Scientist: The target is D-alanyl-D-alanine carboxypeptidase/D-alanyl-D-alanine-endopeptidase from Bacteroidota.

Target sequence: MSRYNLFSPQDFIFILNKMKNEFGMDRIKNILPTGNEGTLSNYYKPENGYIFAKTGTLSGVVSLSGFLYTKKNKLLIFSILVNNHNSSATAVRRAVEKFVEGLRNKY

Starting minibinder: DDDEIDIILVQLHFDDDGDFYFEVIERTRNRIRRRIVRFNANGDAELKTIIVDADGRRRRVRIRRVPFSSIDEAFDAFLDDDDDD

A model of the two together, with the target as the first chain:
Amino acid sequence: MSRYNLFSPQDFIFILNKMKNEFGMDRIKNILPTGNEGTLSNYYKPENGYIFAKTGTLSGVVSLSGFLYTKKNKLLIFSILVNNHNSSATAVRRAVEKFVEGLRNKY
Amino acid sequence: DDDEIDIILVQLHFDDDGDFYFEVIERTRNRIRRRIVRFNANGDAELKTIIVDADGRRRRVRIRRVPFSSIDEAFDAFLDDDDDD
């Protein structure tokens, strides 16, 4: 039985914080996709260079975890998980995109 | 000087009845603030903000009712909510 589906948002935050402390953000920016790149293709175009994040694609689950540089010059570590949703995955991904853009404006 | 908010964790969960909630945890170096947003599928949403000092001695709760019709509206209600305003 695979254990890869057992990670919680708290687990991702712990891993991301450890990565930041051990590697620094310069290396992380080379590892994680940014806006409109890789698995974020067609998403987060205005946030290119400000978001650095990894998507999840499990059935019935939309997730996004990573780092966000905000308009108030903060660096946020975030993890968003939406499970058991009744909407299409695309609709949920667009809602998450709008929310993350809102986070960038709020912080 | 130092950023008071280092971590934002968001979990959005739909239960079997179509009600959902999400929890936002804002962590700073010296305290944990938890913002719990609860929405139900029956057309009402409750934006419940709970702030707890790290020692657990002070707890403040604010509840605001908002119309609910979509995930976008739930997210917007959270983003528009501000403890200082």
């Amino acid at each position: 039985m695979s254990r890869y589906n057992l990670f919680s948002p708290q687990d991702f935050i712990f891993i991301l914080n450890k990565m930041k402390n051990e590697f620094g953000m310069d290396r992380i920016k080379n590892i994680l996709p940014t806006g409109n790149e890789g698995t974020l293709s067609n998403y987060y175009k205005p946030e290119n260079g400000y978001i650095f994040a990894k998507t999840g694609t499990l059935s019935g689950v939309v997730s996004l975890s990573g780092f966000l540089y905000t308009k108030k010059n903060k660096l946020l570590i975030f993890s968003i998980l939406v499970n058991n949703h009744n909407s299409s995955a695309t609709a949920v991904r667009r809602a998450v995109e709008k929310f993350v853009e809102g986070l960038r404006n709020k912080y | 000087d130092d950023d008071e908010i280092d971590i934002i964790l968001v979990q959005l969960h739909f239960d079997d009845d179509g009600d959902f909630y999400f929890e936002v945890i804002e962590r700073t170096r010296n305290r944990i603030r938890r913002r719990i947003v609860r929405f139900n599928a029956n057309g009402d949403a409750e934006l419940k903000t709970i702030i707890v000092d790290a020692d657990g001695r002070r707890r403040r709760v604010r509840i605001r009712r908002v119309p609910f019709s979509s995930i976008d509206e739930a997210f917007d209600a959270f983003l528009d909510d501000d403890d200082d305003d």

Colleague: Every structure and binding outcome here is computed, with nothing measured.

Scientist: Take L9Y/V10W/F78M. Binder L9 rests against target P9, Q10 and I13, V10 against target I80 and F99, and binder F78 against F99 too. What happens?

Colleague: Predicted affinity is lower, and the binder cannot be placed reliably. The larger rings may crowd the interface, but no single edit can be blamed.

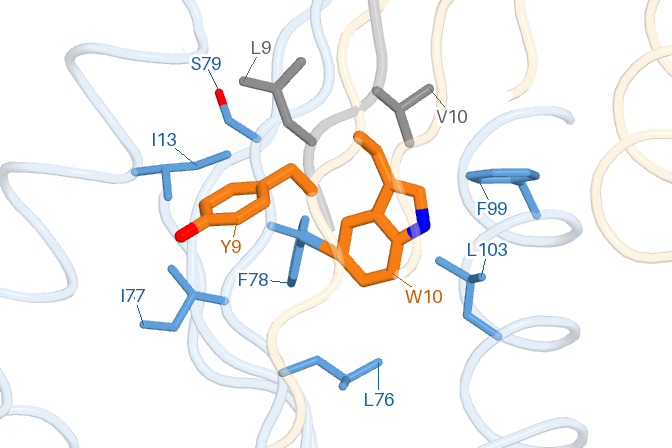
V10W and L9Y near target I13 and F99, with old side chains gray, new ones orange and target residues blue. Only one of the repeated predictions is pictured each time, with dashes for its possible hydrogen bonds; the text counts only contacts that most of the models share.

Scientist: What about D6I/F22L on the starting design? Binder D6 grazes target I77, and F22 has no consistent contact.

Colleague: The modelled interface improves greatly, making this the best design so far. Binder I6 nestles against target K74, L76 and Y107, with backbone hydrogen bonds to L75 and I77. A hydrophobic, strand-favoring residue probably pairs better here than aspartate, though F22L may contribute.

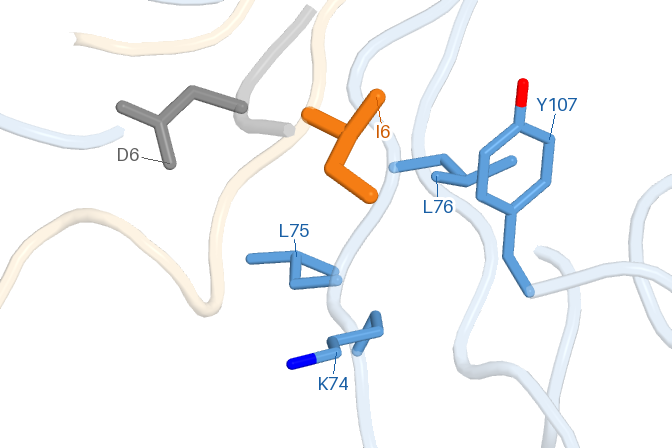
D6I beside target K74, L75, L76 and Y107.

Scientist: Building on that, E4D/I7G/L9P? Binder E4 pairs with target L75 through the backbone, I7 touches target I13, and L9 covers target P9, Q10 and I13.

Colleague: This is predicted to impair binding. Binder D4 loses the pairing and G7 hardly reaches the target, while the proline keeps leucine's neighbors. Glycine and proline both favor strands poorly, which may matter.

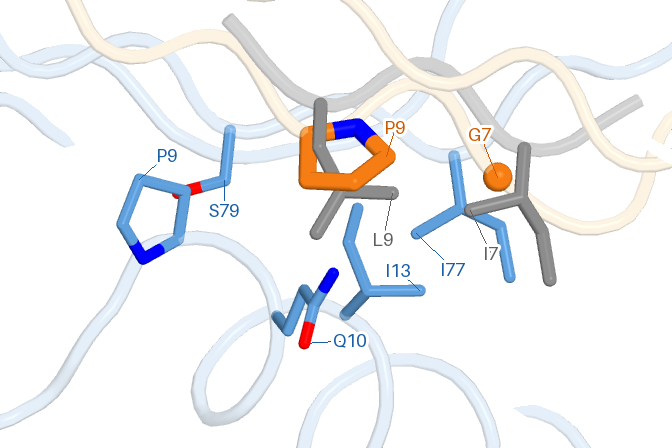
L9P and I7G near target P9, Q10 and I13.

Scientist: And I7L/I8Q/I71T? Binder I7 meets target I13, I8 lies against target L76, F78 and Y107, and I71, on the binder's helix, touches target A95.

Colleague: Predicted affinity is much lower, with no dependable placement of the binder. Polar glutamine in a hydrophobic patch is a plausible cause, but it is not isolated.

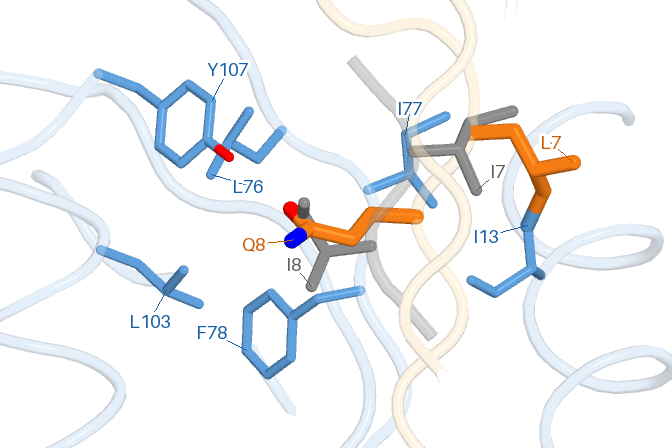
I8Q and I7L near target I13, L76, F78 and Y107.

Scientist: How does E4N/D15G/F78Y fare? Binder E4 pairs with target L75, D15 brushes target N84, and binder F78 leans on target F99 and K106.

Colleague: The modelled interface is about as good as before, so the edits are set aside. Binder N4 keeps the pairing and G15 has no lasting contact. The tyrosine retains both neighbors and hydrogen-bonds to target Y107, without a net benefit for this combination.

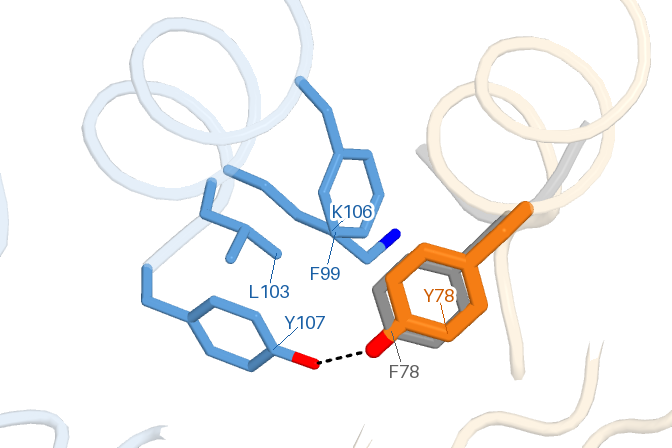
Binder F78Y beside target F99, L103, K106 and Y107.

Scientist: Consider E4N/L9A/D16P. Binder E4 again pairs with target L75, L9 covers target P9, Q10 and I13, and D16 skims target N84.

Colleague: Predicted affinity is higher, and all three edits carry forward. Binder N4 stays paired, A9 makes only light contact and P16 nothing persistent, while Q11 now reaches target P9. A smaller residue at position 9 may let the strand settle, though either lost negative charge could also help.

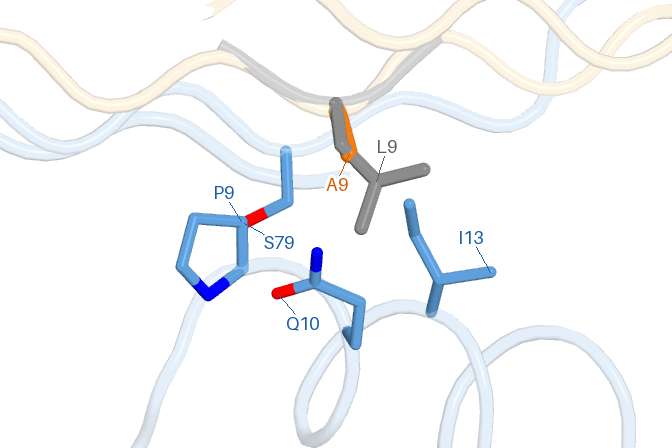
L9A near target P9, Q10, I13 and S79.

Scientist: From there, N4L/I8L/F78K? Binder N4 pairs with target L75, I8 touches target L76 and Y107, and binder F78 meets target F99, L103 and K106.

Colleague: The modelled interface deteriorates. Both leucines keep their backbone bonds, with L8 trading target Y107 for L103. The lysine holds no contact, and binder L79 loses target F99 and L103. A positive charge probably suits this hydrophobic patch beside K106 poorly.

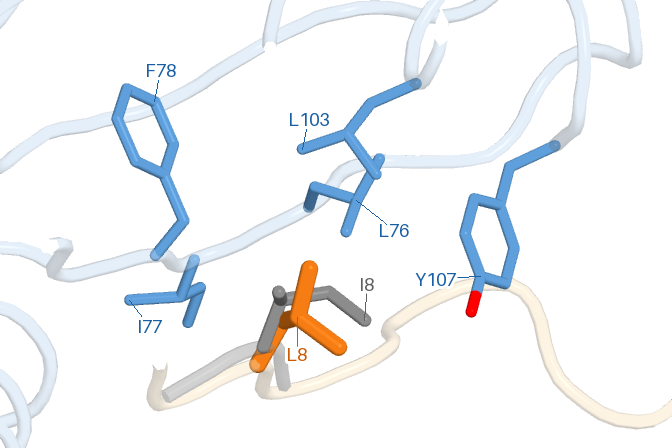
I8L near target L76, L103 and Y107.

Scientist: What does D15G do alone? Binder D15 now has no regular partner on the target.

Colleague: It is predicted to improve binding and joins the best design so far. G15 only grazes target N86, so contacts explain little. Flexibility beside the new binder P16 might help, which would fit the lack of gain in the earlier combination without that proline.

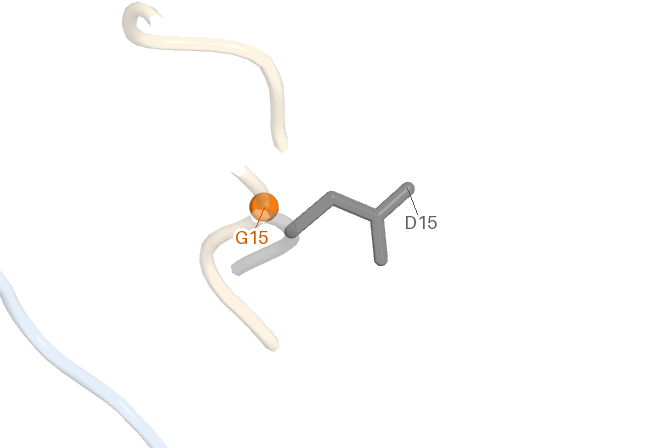
D15G, with no target residue close enough to draw.

Scientist: Next, L12M/L79H. Binder L12 touches target V82 and pairs with L81 and N83. Binder L79 sits against target F99, G102, L103 and K106.

Colleague: Predicted affinity is lower. M12 preserves leucine's contacts. H79 hydrogen-bonds to the backbone of target F99 but loses K106, including a hydrogen bond. Histidine may be too polar here, though methionine could share the blame.

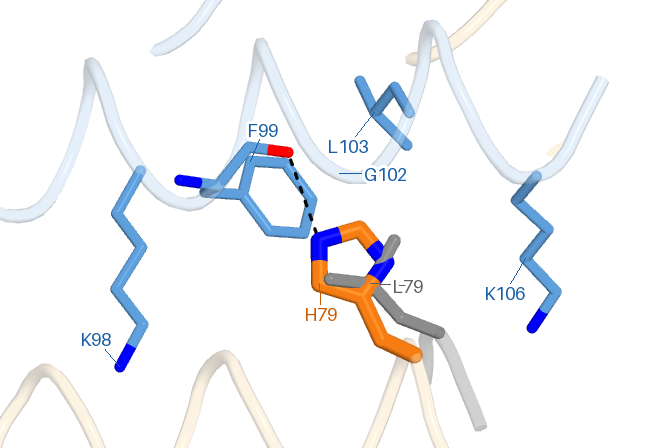
L79H beside target K98, F99, G102, L103 and K106.

Scientist: And I5V/L79H? Binder I5 touches target K20 and I77, and L79 lies along that same target helix.

Colleague: The modelled interface deteriorates. V5 keeps only target I77, and H79 again gives up target K106. Both designs containing this histidine suffer, suggesting leucine fits better, although neither isolates it.

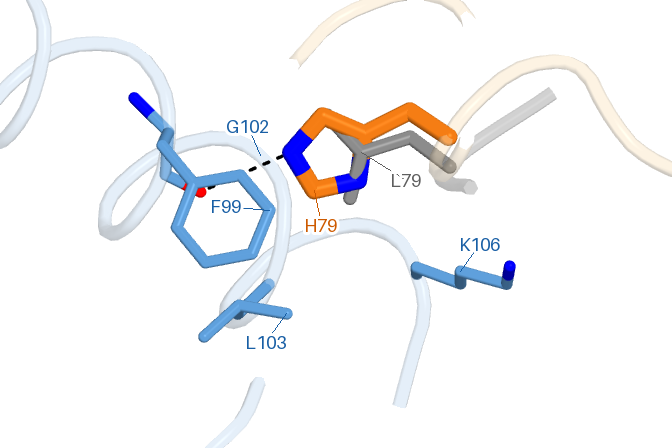
L79H near target F99, G102, L103 and K106.

Scientist: What of D3P/I8L/I25H? Binder D3 and I25 lightly brush target K74 and Q10 respectively, while I8 rests on target L76 and Y107.

Colleague: The combination is predicted to impair binding. P3 and H25 remain marginal, while L8 keeps its backbone bonds but exchanges target L76 and Y107 for L103. Leucine's different branching may fit less well.

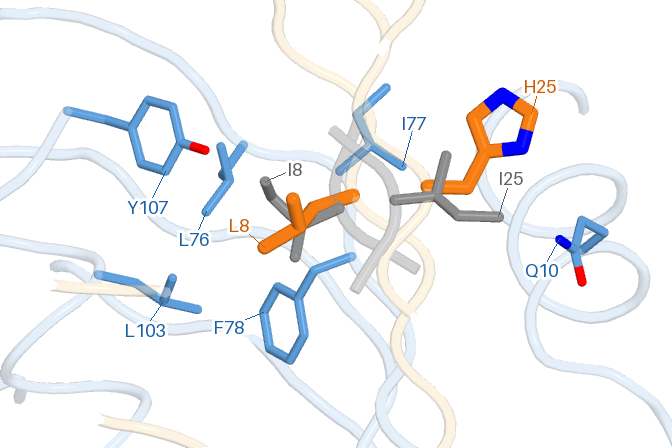
I8L and I25H near target Q10, L76, L103 and Y107.

Scientist: How about H13I? Binder H13 only just reaches target N83 and N84.

Colleague: Predicted affinity is essentially unchanged, so histidine stays. Isoleucine makes the same faint contacts, suggesting this side chain contributes little.

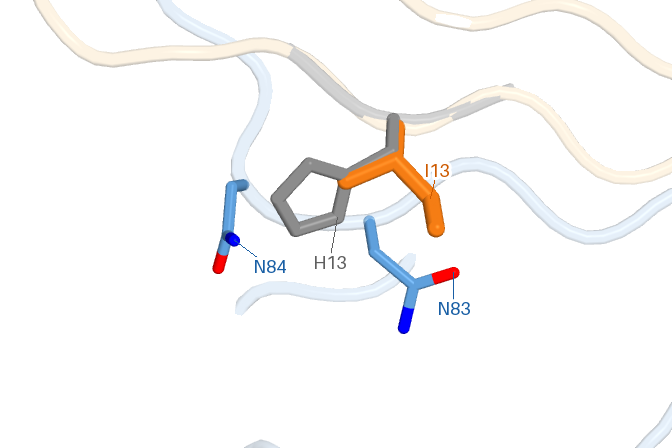
Binder H13I beside target N83 and N84.

Scientist: Then L12M/T28S? Binder L12 lies against target V82, and T28 has no stable contact.

Colleague: Here predicted affinity is lower. M12 retains V82 and the backbone pairing, and S28 stays uninvolved. Binder R35 approaches target K106, a possible repulsion, but the contacts offer no clear explanation.

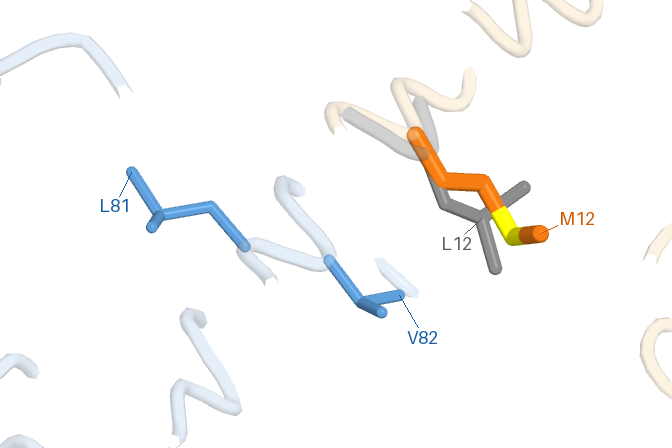
L12M beside target L81 and V82.

Scientist: What if I8L/L12M/I25H come together? Binder I8 meets target L76 and Y107, L12 meets target V82, and I25 skims target Q10.

Colleague: The modelled interface holds roughly level, and the edits are not kept. L8 touches target L103 and Y107, M12 reaches target V82, V96 and F99, and H25 stays peripheral. Methionine's longer reach in this design may offset losses elsewhere.

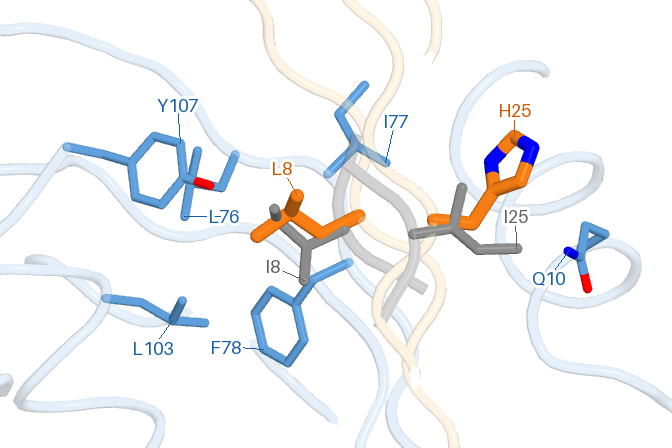
I8L and I25H with target Q10, L76, L103 and Y107.

Scientist: And L12V/R33N/I71F? Binder L12 touches target V82, R33 sits near the similarly charged target K106, and I71 currently lacks a consistent contact.

Colleague: These edits are predicted to impair binding. V12 keeps the same partners, N33 removes the like-charge pairing and F71 reaches target A95, so the contacts do not account for it.

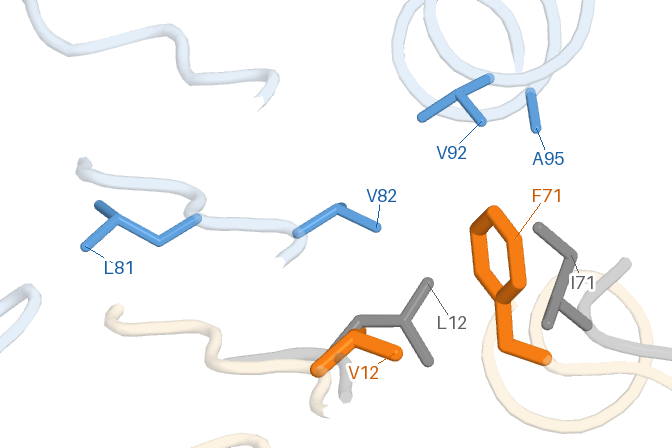
L12V and I71F near target L81, V82, V92 and A95.

Scientist: What happens with I8F/D76W/D83E? Binder I8 rests on target L76 and Y107, while binder D76 and D83 hold no lasting contacts.

Colleague: The modelled interface deteriorates sharply. F8 adds target F78 and L103, while binder F78 loses L103, and binder W76 and E83 remain unengaged. The new ring at position 8 may crowd the binder's helix, though the other edits could matter.

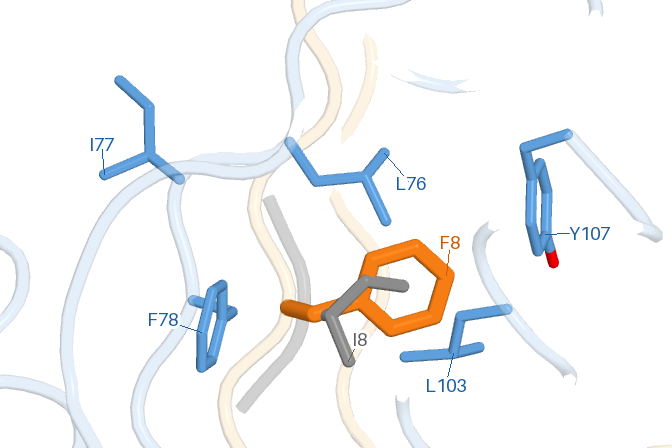
I8F among target L76, F78, L103 and Y107.

Scientist: And N4Y/I8M/A9Y? Binder N4 pairs with target L75, I8 touches target L76 and Y107, and A9 grazes target P9, Q10, I13 and S79.

Colleague: Predicted affinity is lower despite added contacts. Y4 lies against target N73, K74 and L75, M8 adds target L103, and Y9 covers target P9, Q10 and I13. Binder Q11 loses target P9 and F14 loses target V82, so the extra bulk may shift the strand.

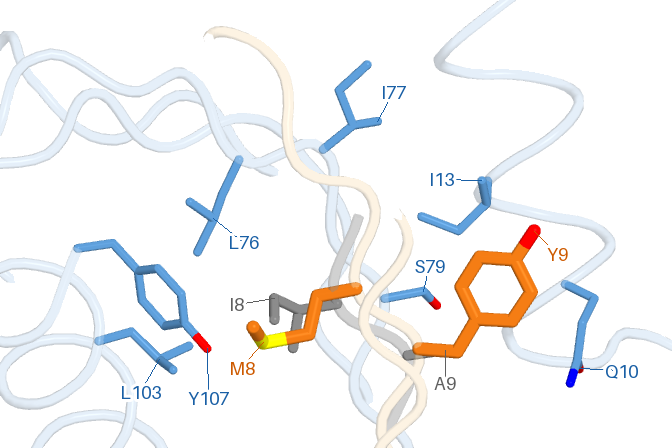
I8M and A9Y near target Q10, I13, L76, L103 and Y107.

Scientist: Which design is best overall?

Colleague: The one carrying E4N/D6I/L9A/D15G/D16P/F22L. Its interface is confidently modelled, and its predicted affinity is much higher than at the start.

Final sequence: DDDNIIIIAVQLHFGPDGDFYLEVIERTRNRIRRRIVRFNANGDAELKTIIVDADGRRRRVRIRRVPFSSIDEAFDAFLDDDDDD

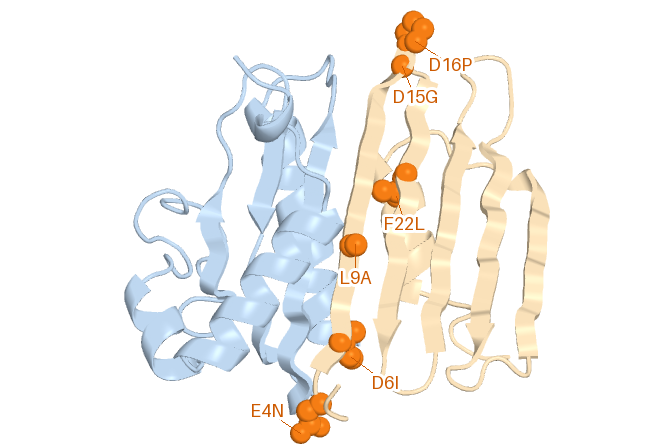
The final complex, with the target pale blue, the binder pale orange and side chains that differ from the start as orange spheres.

Scientist: What does this target want from a binder?

Colleague: The predictions favor binder residues 4 to 14 pairing, backbone to backbone, along target L75 to N83. Hydrophobic side chains line that strand: isoleucines at 6 and 8 against target L76 and Y107, valine at 10 against I80 and F99, and leucine at 12 and phenylalanine at 14 against V82. On the binder's helix, nonpolar F75, F78 and L79 cover target F99, with the latter two reaching L103 and K106. Glycine is favored at binder position 15, at least beside P16, and alanine suffices at 9.

Mostly from combined edits, the predictions argue against glycine or proline at binder positions 7 and 9, large rings at 8 to 10, glutamine at 8, lysine at 78 and histidine at 79. Extra contacts alone do not reliably raise predicted affinity.